Researcher: The target is an Ig-like domain-containing protein from Blautia, possibly just one domain of it.

Target sequence: MYRCIVTDINGDVLTSESCLISYPVSFAITAQPESKIEAEDGDTITLKVEASGSGLTYQWQYSVDGGKNWNNMSSAMGKKNSFSTIMNSIFNGRLYCCIVTDASGETLISETCKIGYSVNAENALAS

Starting minibinder: SASERKEILRQQIKDLYSDYEHKMANIYAKSKGKKKKKVKKKAKKLAEQFEKDLAILMALLNA

Computed backbone of the complex, before any changes:
């Protein structure tokens, strides 16, 4: 529920010129990561989430077992809304999601992104 | 750039170590009432996988 208008005891509506009032920004994930990224060894891939709200912090997690168990990325790059990683065989088939936390401590969890090698064997033969 | 690529790889290696340490700690935390030989076998398997994964990332870092 949004609160658009507040009337004070003098009948003033919304805001006064003597006070700078920031409209509240709703806490939401406004752009989900891509659902799937295909890349080859040594390629740089980028995962990104966009969110609105106050005092946002981010924690990327990955799963190596199809979403059964999740691990925090502990490095600084896993604590930003966007990070890049170098594709390699360890990461093939990983799922990623991002936990977004606002200033109040409420959390939202992004949709998942699966990364993996391209399945096109003909491209590998053509090179 | 090459320096940006190396920094990404260093952070990937940091995450690999952190994941390894967390999983190792969980193995020993969940060992209450279990035989020490079974716990050590799980820990050895985890360490062997970690060494393989580290070698992959180090090869990319040094390329």
């Amino acid at each position: 529920m949004y609160r658009c208008i507040v009337t004070d005891i003098n009948g003033d509506v919304l805001t006064s010129e003597s006070c700078l009032i920031s409209y509240p920004v709703s806490f939401a994930i406004t752009a989900q990561p891509e659902s799937k990224i295909e890349a080859e060894d040594g390629d740089t891939i980028t995962l990104k989430v966009e969110a609105s709200g106050s005092g946002l912090t981010y924690q990327w997690q990955y799963s190596v077992d199809g979403g059964k168990n999740w691990n925090n990325m502990s490095s600084a790059m896993g604590k930003k809304n966007s990070f890049s990683t170098i594709m390699n065989s360890i990461f093939n088939g990983r799922l990623y999601c991002c936990i977004v936390t606002d200033a109040s401590g409420e959390t939202l969890i992004s949709e998942t992104c699966k990364i993996g090698y391209s399945v096109n064997a003909e491209n590998a033969l053509a090179s | 750039s090459a320096s940006e690529r190396k920094e990404i790889l260093r952070q990937q290696i940091k995450d690999l170590y952190s994941d390894y340490e967390h999983k190792m700690a969980n193995i020993y935390a969940k060992s209450k009432g279990k035989k020490k030989k079974k716990v050590k076998k799980k820990a050895k398997k985890l360490a062997e996988q970690f060494e393989k994964d580290l070698a992959i990332l180090m090869a990319l870092l040094n390329a």

Modeller: Every structure and outcome here is computed, and none comes from a binding measurement.

Researcher: The first variant combines Arg5→Gln and Asp53→Leu. Arg5, in the binder's first helix, hydrogen-bonds to the backbone of target Gly42 and touches Ile86. Asp53, in the second helix, rests against target Ile90. What happens?

Modeller: The pair is predicted to weaken binding sharply. No reliable pose emerges, so I can't describe new contacts or assign blame. The starting design remains the parent, the design that further edits build on.

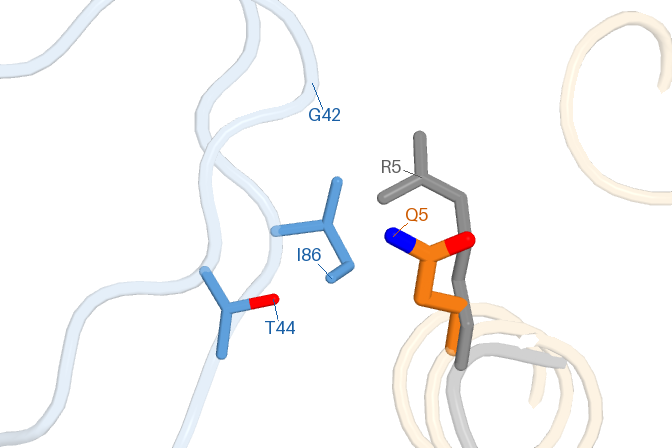
Arg5→Gln laid onto the parent's pose near Gly42, Thr44 and Ile86, with the old side chain gray, the new one orange and target residues blue. These views use one predicted model apiece and draw its polar contacts as dashes; the text follows the consensus of the predictions, so the two can differ.

Researcher: What about Arg5→Lys with Gln12→Asn? Gln12, also in the first helix, hydrogen-bonds to target Thr85 and the Ile86 backbone, and touches Ile86 and Phe91.

Modeller: That is computed to be very unfavorable. Lys5 keeps the Gly42 hydrogen bond, but Asn12 holds only Thr85. One carbon shorter, it may be unable to reach Ile86 and Phe91, though the lysine could also contribute.

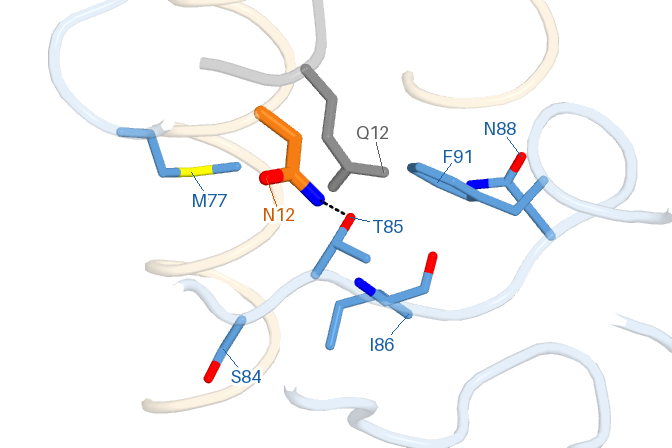
Gln12→Asn beside target Thr85, Ile86 and Phe91.

Researcher: And Ile8→Gln with Ile56→Phe? Binder Ile8 lies along the target strand at Ser84, Thr85 and Ile86, while Ile56 meets target Ile90.

Modeller: Binding is predicted to weaken greatly, and the binder's placement is uncertain. Glutamine may be too polar for that strand, or phenylalanine too bulky beside Ile90.

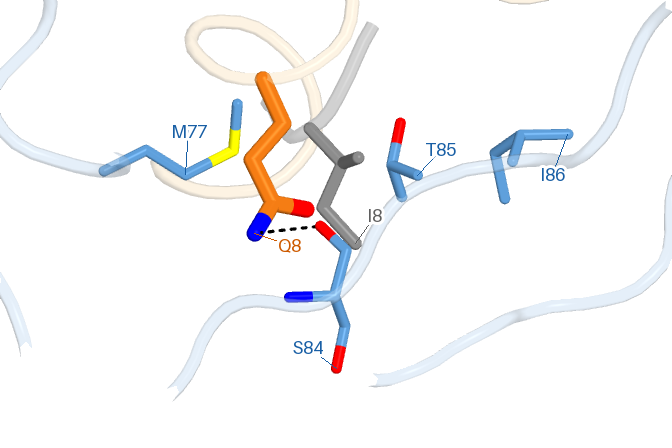
Ile8→Gln with target Met77, Ser84, Thr85 and Ile86.

Researcher: Take Lys14→Ile alone. This first-helix lysine only grazes Ser75 in a target loop.

Modeller: The edit is predicted to strengthen binding, and this variant becomes the parent. Ile14 settles against Ser75, and binder Gln12 gains packing against target Thr85. A compact, branched side chain probably offers the loop a steadier surface than flexible lysine does.

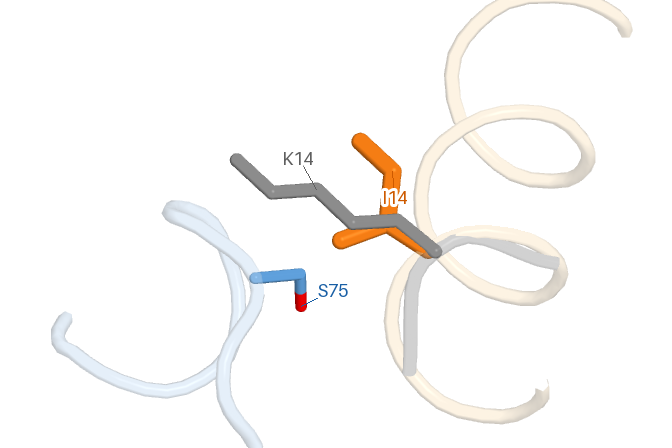
Lys14→Ile next to target Ser75.

Researcher: What does Ala2→Lys do? Ala2, at the start of the first helix, has no lasting contact with the target.

Modeller: Predicted binding is essentially unchanged. The lysine finds no partner either, and the parent keeps alanine.

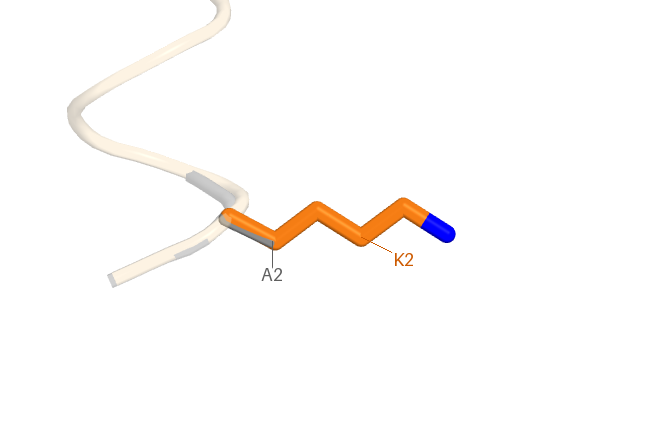
Ala2→Lys, with no target residue near enough to draw.

Researcher: Next are Asp19→Gly and Ile56→Pro. Binder Asp19 hydrogen-bonds to Tyr62 on a target strand, and Ile56 leans on target Ile90.

Modeller: Together they are computed to be unfavorable. Gly19 hardly reaches Tyr62, Pro56 loses Ile90, and binder Leu60 leaves target Asn88. Both new residues tend to destabilize helices, which may add to the cost of the lost contacts.

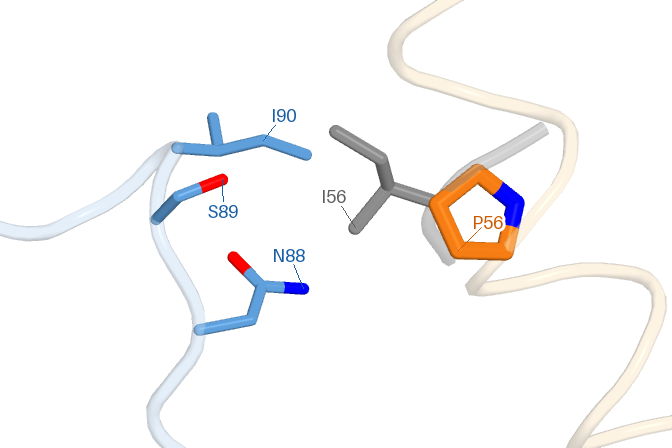
Ile56→Pro near target Asn88, Ser89 and Ile90.

Researcher: How about Ser18→Gly with Asp19→Phe? In the parent, Ser18 hydrogen-bonds to target Ser74, and Asp19 to Tyr62.

Modeller: This pair is computed to be favorable, and both edits join Ile14 in the new parent. Gly18 only brushes Ser74 and binder Leu60 loses Asn88, but Phe19 spreads across target Tyr62, Val64 and Asn71. Covering that largely nonpolar patch plausibly outweighs the lost hydrogen bonds, although the glycine's share is unknown.

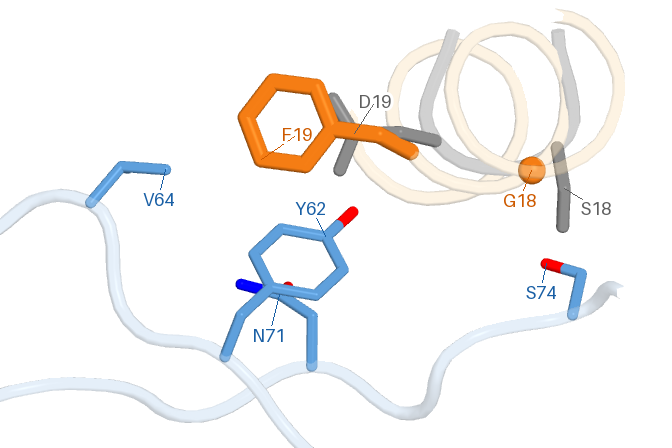
Asp19→Phe and Ser18→Gly with target Tyr62, Val64, Asn71 and Ser74.

Researcher: And Ser3→Glu? Ser3 sits early in the first helix, without a steady target partner.

Modeller: The edit is computed to be neutral and isn't kept. Glu3 stays clear of the target. Binder Leu60 regains Asn88 with no evident benefit, suggesting that this contact matters little.

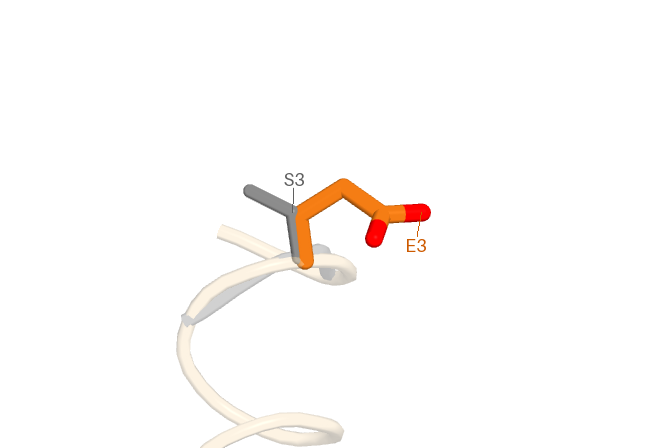
Ser3→Glu, with no target residue within drawing range.

Researcher: Consider Gln11→Arg with Asp53→Asn. First-helix Gln11 touches target Ser75 and Met77 and hydrogen-bonds to the backbone of Ala76 and Met77. Asp53 sits against Ile90.

Modeller: They are predicted to weaken binding substantially. Asn53 still meets Ile90 and Arg11 still touches Ser75 and Met77, but the backbone hydrogen bonds vanish. Binder Gln12 also loses packing against Thr85 and Ile86. Glutamine's amide can both donate and accept hydrogen bonds, whereas arginine's side chain only donates, which may explain part of the loss.

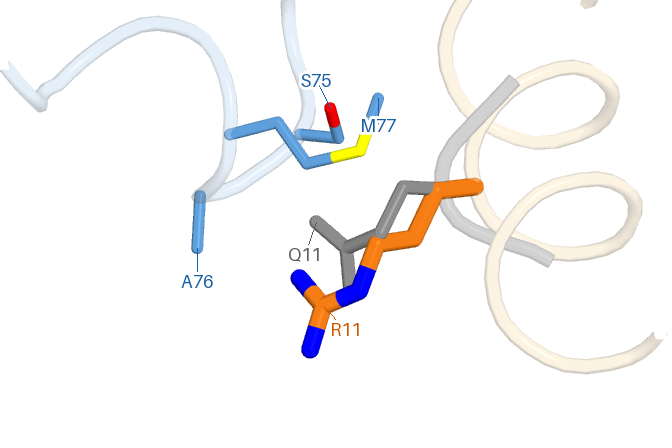
Gln11→Arg beside target Ser75, Ala76 and Met77.

Researcher: What about Phe19→Ser alone, replacing the ring that covers target Tyr62, Val64 and Asn71?

Modeller: It is predicted to weaken binding. Ser19 hydrogen-bonds to Tyr62, as aspartate did, but leaves the patch uncovered. This isolates position 19 and suggests that broad packing is worth more there than the hydrogen bond.

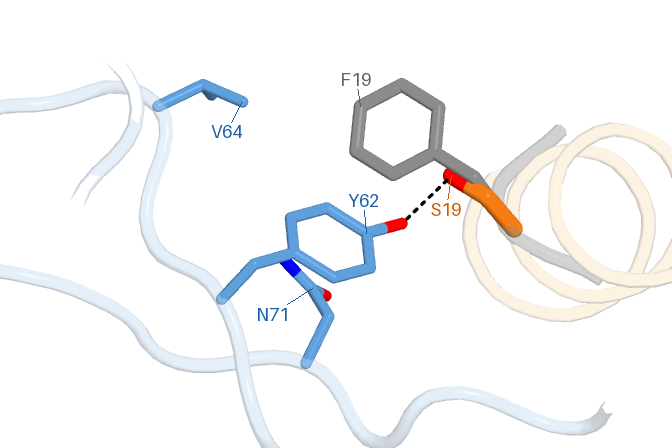
Phe19→Ser with target Tyr62, Val64 and Asn71.

Researcher: Then Ile8→Leu, where isoleucine lies against target Ser84, Thr85 and Ile86?

Modeller: The swap is computed to be unfavorable. Leu8 keeps Ser84 and Ile86 but misses Thr85. The two side chains are equal in size and similarly hydrophobic, so isoleucine's branch near the backbone probably fits this strand better.

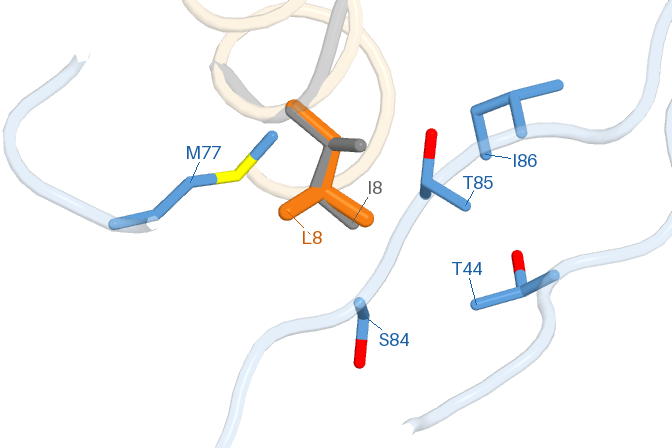
Ile8→Leu near target Ser84, Thr85 and Ile86.

Researcher: What of Lys35→Ala? Lys35 is in the loop between the binder's helices and makes no regular target contact.

Modeller: No real change in binding is predicted. Alanine doesn't engage the target either, and the parent stands.

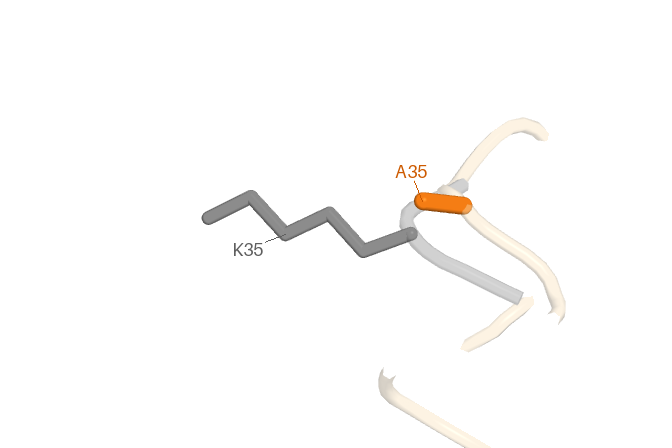
Lys35→Ala, with no target residue close enough to show.

Researcher: And Leu46→Ala, at a second-helix position with no persistent target contact?

Modeller: That is computed to make little difference, so leucine stays. Ala46 is likewise off the interface, though this says little about the binder's own stability.

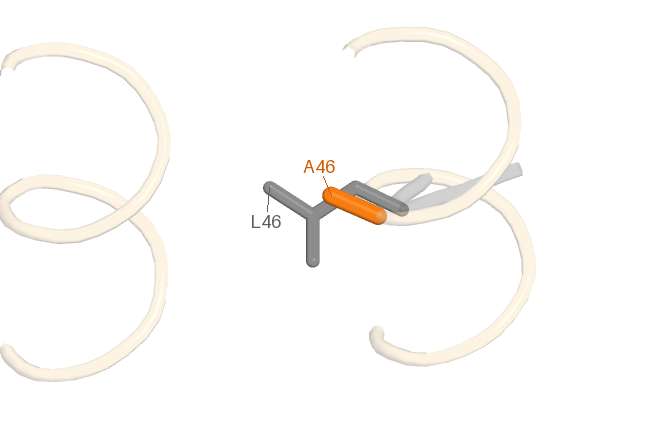
Leu46→Ala, with no target residue nearby to draw.

Researcher: Now Phe19→Val with His22→Tyr. Phe19 covers target Tyr62, Val64 and Asn71, while His22, a helical turn further along, skims Asn71.

Modeller: The combination is computed to be strongly unfavorable. Val19 keeps Tyr62 and Val64 but loses Asn71, and Tyr22 touches and hydrogen-bonds to target Asn69. Further away, binder Gln11 trades its bonds to the Ala76 and Met77 backbone for one to Ser75. The helix may have shifted, with the new contacts failing to compensate.

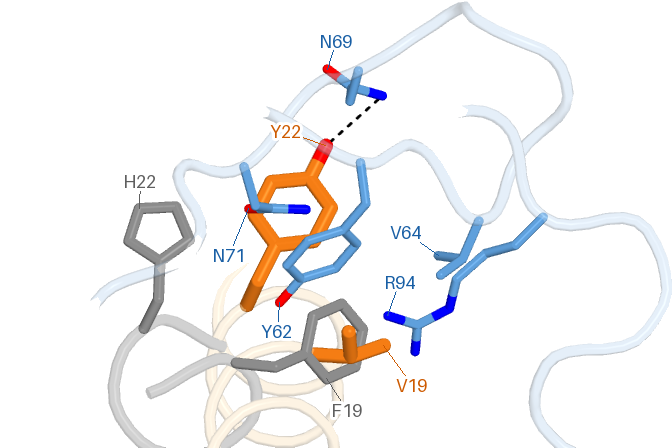
Phe19→Val and His22→Tyr with target Tyr62, Val64, Asn69 and Asn71.

Researcher: How does Gln11→Tyr fare with Phe19→Ser? Gln11 bonds to the backbone of target Ala76 and Met77, and Phe19 lies on the Tyr62 patch.

Modeller: Binding is predicted to weaken. Tyr11 retains only contact with Met77, and Ser19 hydrogen-bonds to Tyr62. The serine alone is already computed to be unfavorable, so I can't say that tyrosine adds a penalty.

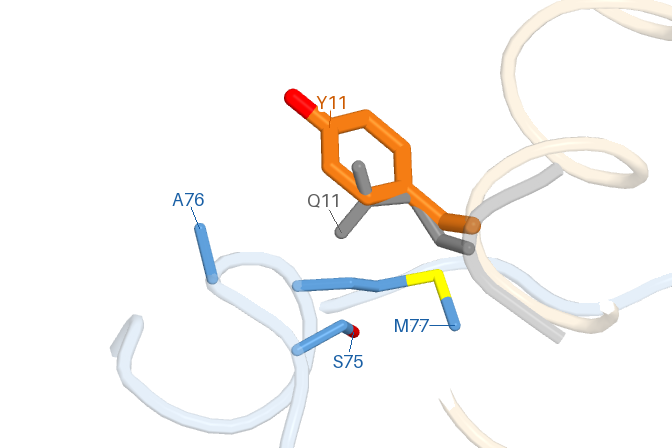
Gln11→Tyr beside target Ser75, Ala76 and Met77.

Researcher: What about Gln11→Thr with Ile14→Leu? Both parent residues touch target Ser75, and Gln11 also holds Ala76 and Met77.

Modeller: These are predicted to weaken binding considerably. Thr11 touches only Met77, and Leu14 has no stable contact. Binder Asp15 also loses its contact with target Met73 and a hydrogen bond to Ser75. Positions 11, 14 and 15 seem to grip this stretch together, so disturbing two may loosen the third.

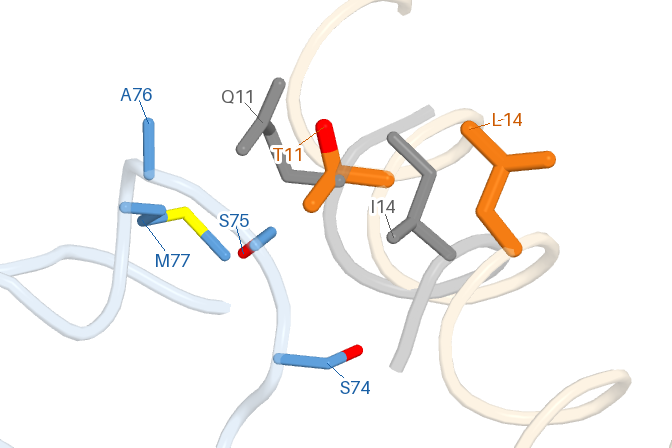
Gln11→Thr and Ile14→Leu with target Ser74, Ser75, Ala76 and Met77.

Researcher: And Leu9→Lys with Ile14→Phe? In the first helix, Leu9 touches target Ile86 and Ile14 touches Ser75.

Modeller: The result is computed to be unfavorable. Lys9 still meets Ile86, and Phe14 reaches both Ser74 and Ser75. However, binder Gln11 loses its bond to Ala76, Gln12 its packing against Thr85, and Phe19 its contact with Val64. The ring may nudge the helix out of place, or a charge may sit poorly beside Ile86.

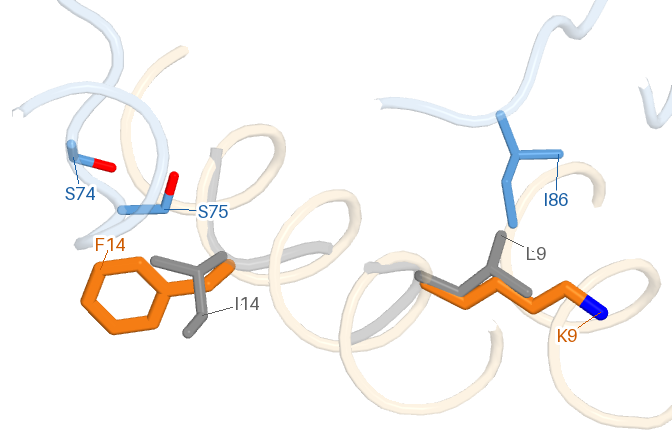
Ile14→Phe and Leu9→Lys with target Ser74, Ser75 and Ile86.

Researcher: Take Gln11→Ile with Ile14→Ser, where the parent's residues hold the target from Ser75 to Met77.

Modeller: They are predicted to weaken binding. Ile11 touches Met77, but its side chain cannot hydrogen-bond, and Ser14 makes no steady contact. Binder Asp15 loses Met73 and its hydrogen bonds to Ser75, again suggesting that these neighbors depend on one another. Neither edit is kept.

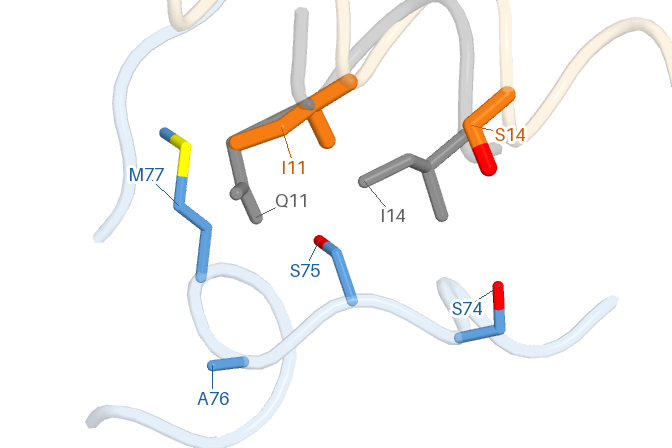
Gln11→Ile and Ile14→Ser with target Ser74, Ser75, Ala76 and Met77.

Researcher: What about Ile8→Leu with Asp15→Lys? Ile8 lies along target Ser84 to Ile86. Asp15 touches Met73 and Ser75, and hydrogen-bonds to the Ser75 side chain and the backbone of Ser74 and Ser75.

Modeller: That is computed to be highly unfavorable. The binder adopts a different pose, in which neither new residue holds the target. Leu8 alone costs less and stays on the strand, which points toward Lys15. Its positively charged side chain cannot accept hydrogen bonds as aspartate's does.

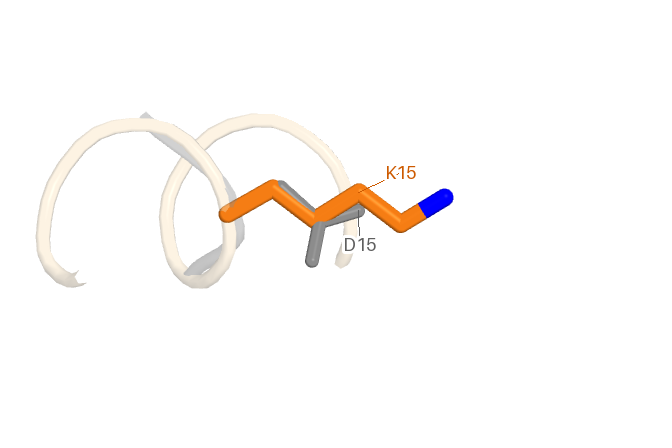
Asp15→Lys, with the parent laid onto the variant's pose and no target residue near enough to draw.

Researcher: Which design is best overall?

Modeller: The one carrying Lys14→Ile, Ser18→Gly and Asp19→Phe. It is predicted to bind much more strongly than the starting design, with a confidently modelled interface.

Final sequence: SASERKEILRQQIIDLYGFYEHKMANIYAKSKGKKKKKVKKKAKKLAEQFEKDLAILMALLNA

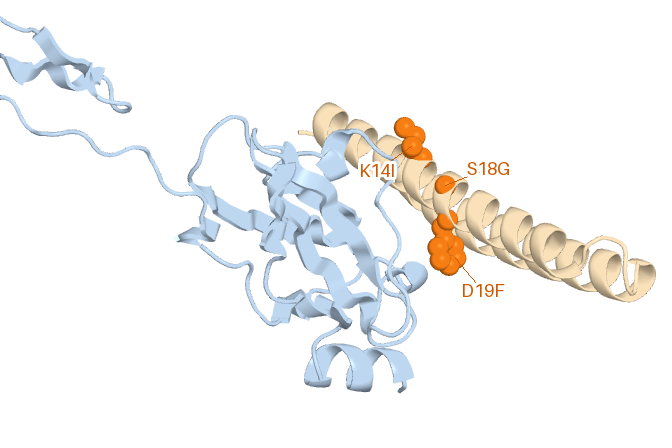
The whole final complex, with the target pale blue, the binder pale orange and the side chains that differ from the start as orange spheres.

Researcher: So what does this target want from a binder?

Modeller: The predictions favor a first helix that combines well-placed hydrogen bonds with closely fitted packing. Along the target's Ser84 to Ile86 strand, they favor isoleucine over leucine at binder position 8. Against target Met73 to Met77, they favor Gln11 and Asp15 for backbone hydrogen bonds, with Ile14 alongside. Position 19 does best with phenylalanine covering target Tyr62, Val64 and Asn71.

Binder Gln12 bridges target Thr85, Ile86 and Phe91, Arg5 bonds to Gly42, and Leu9 touches Ile86. From the second helix, Asp53, Ile56 and Leu57 meet target Ile90. Where these residues are edited, and likewise Gln11 and Asp15, it is only in pairs, so their individual importance is less certain.

The predictions argue against a small residue at 19 and, more tentatively, against shortening Gln12, replacing the amide at 11, reversing the charge at 15 or putting proline in the second helix. The edits at binder positions 2, 3, 35 and 46, away from the target, offer no predicted gain.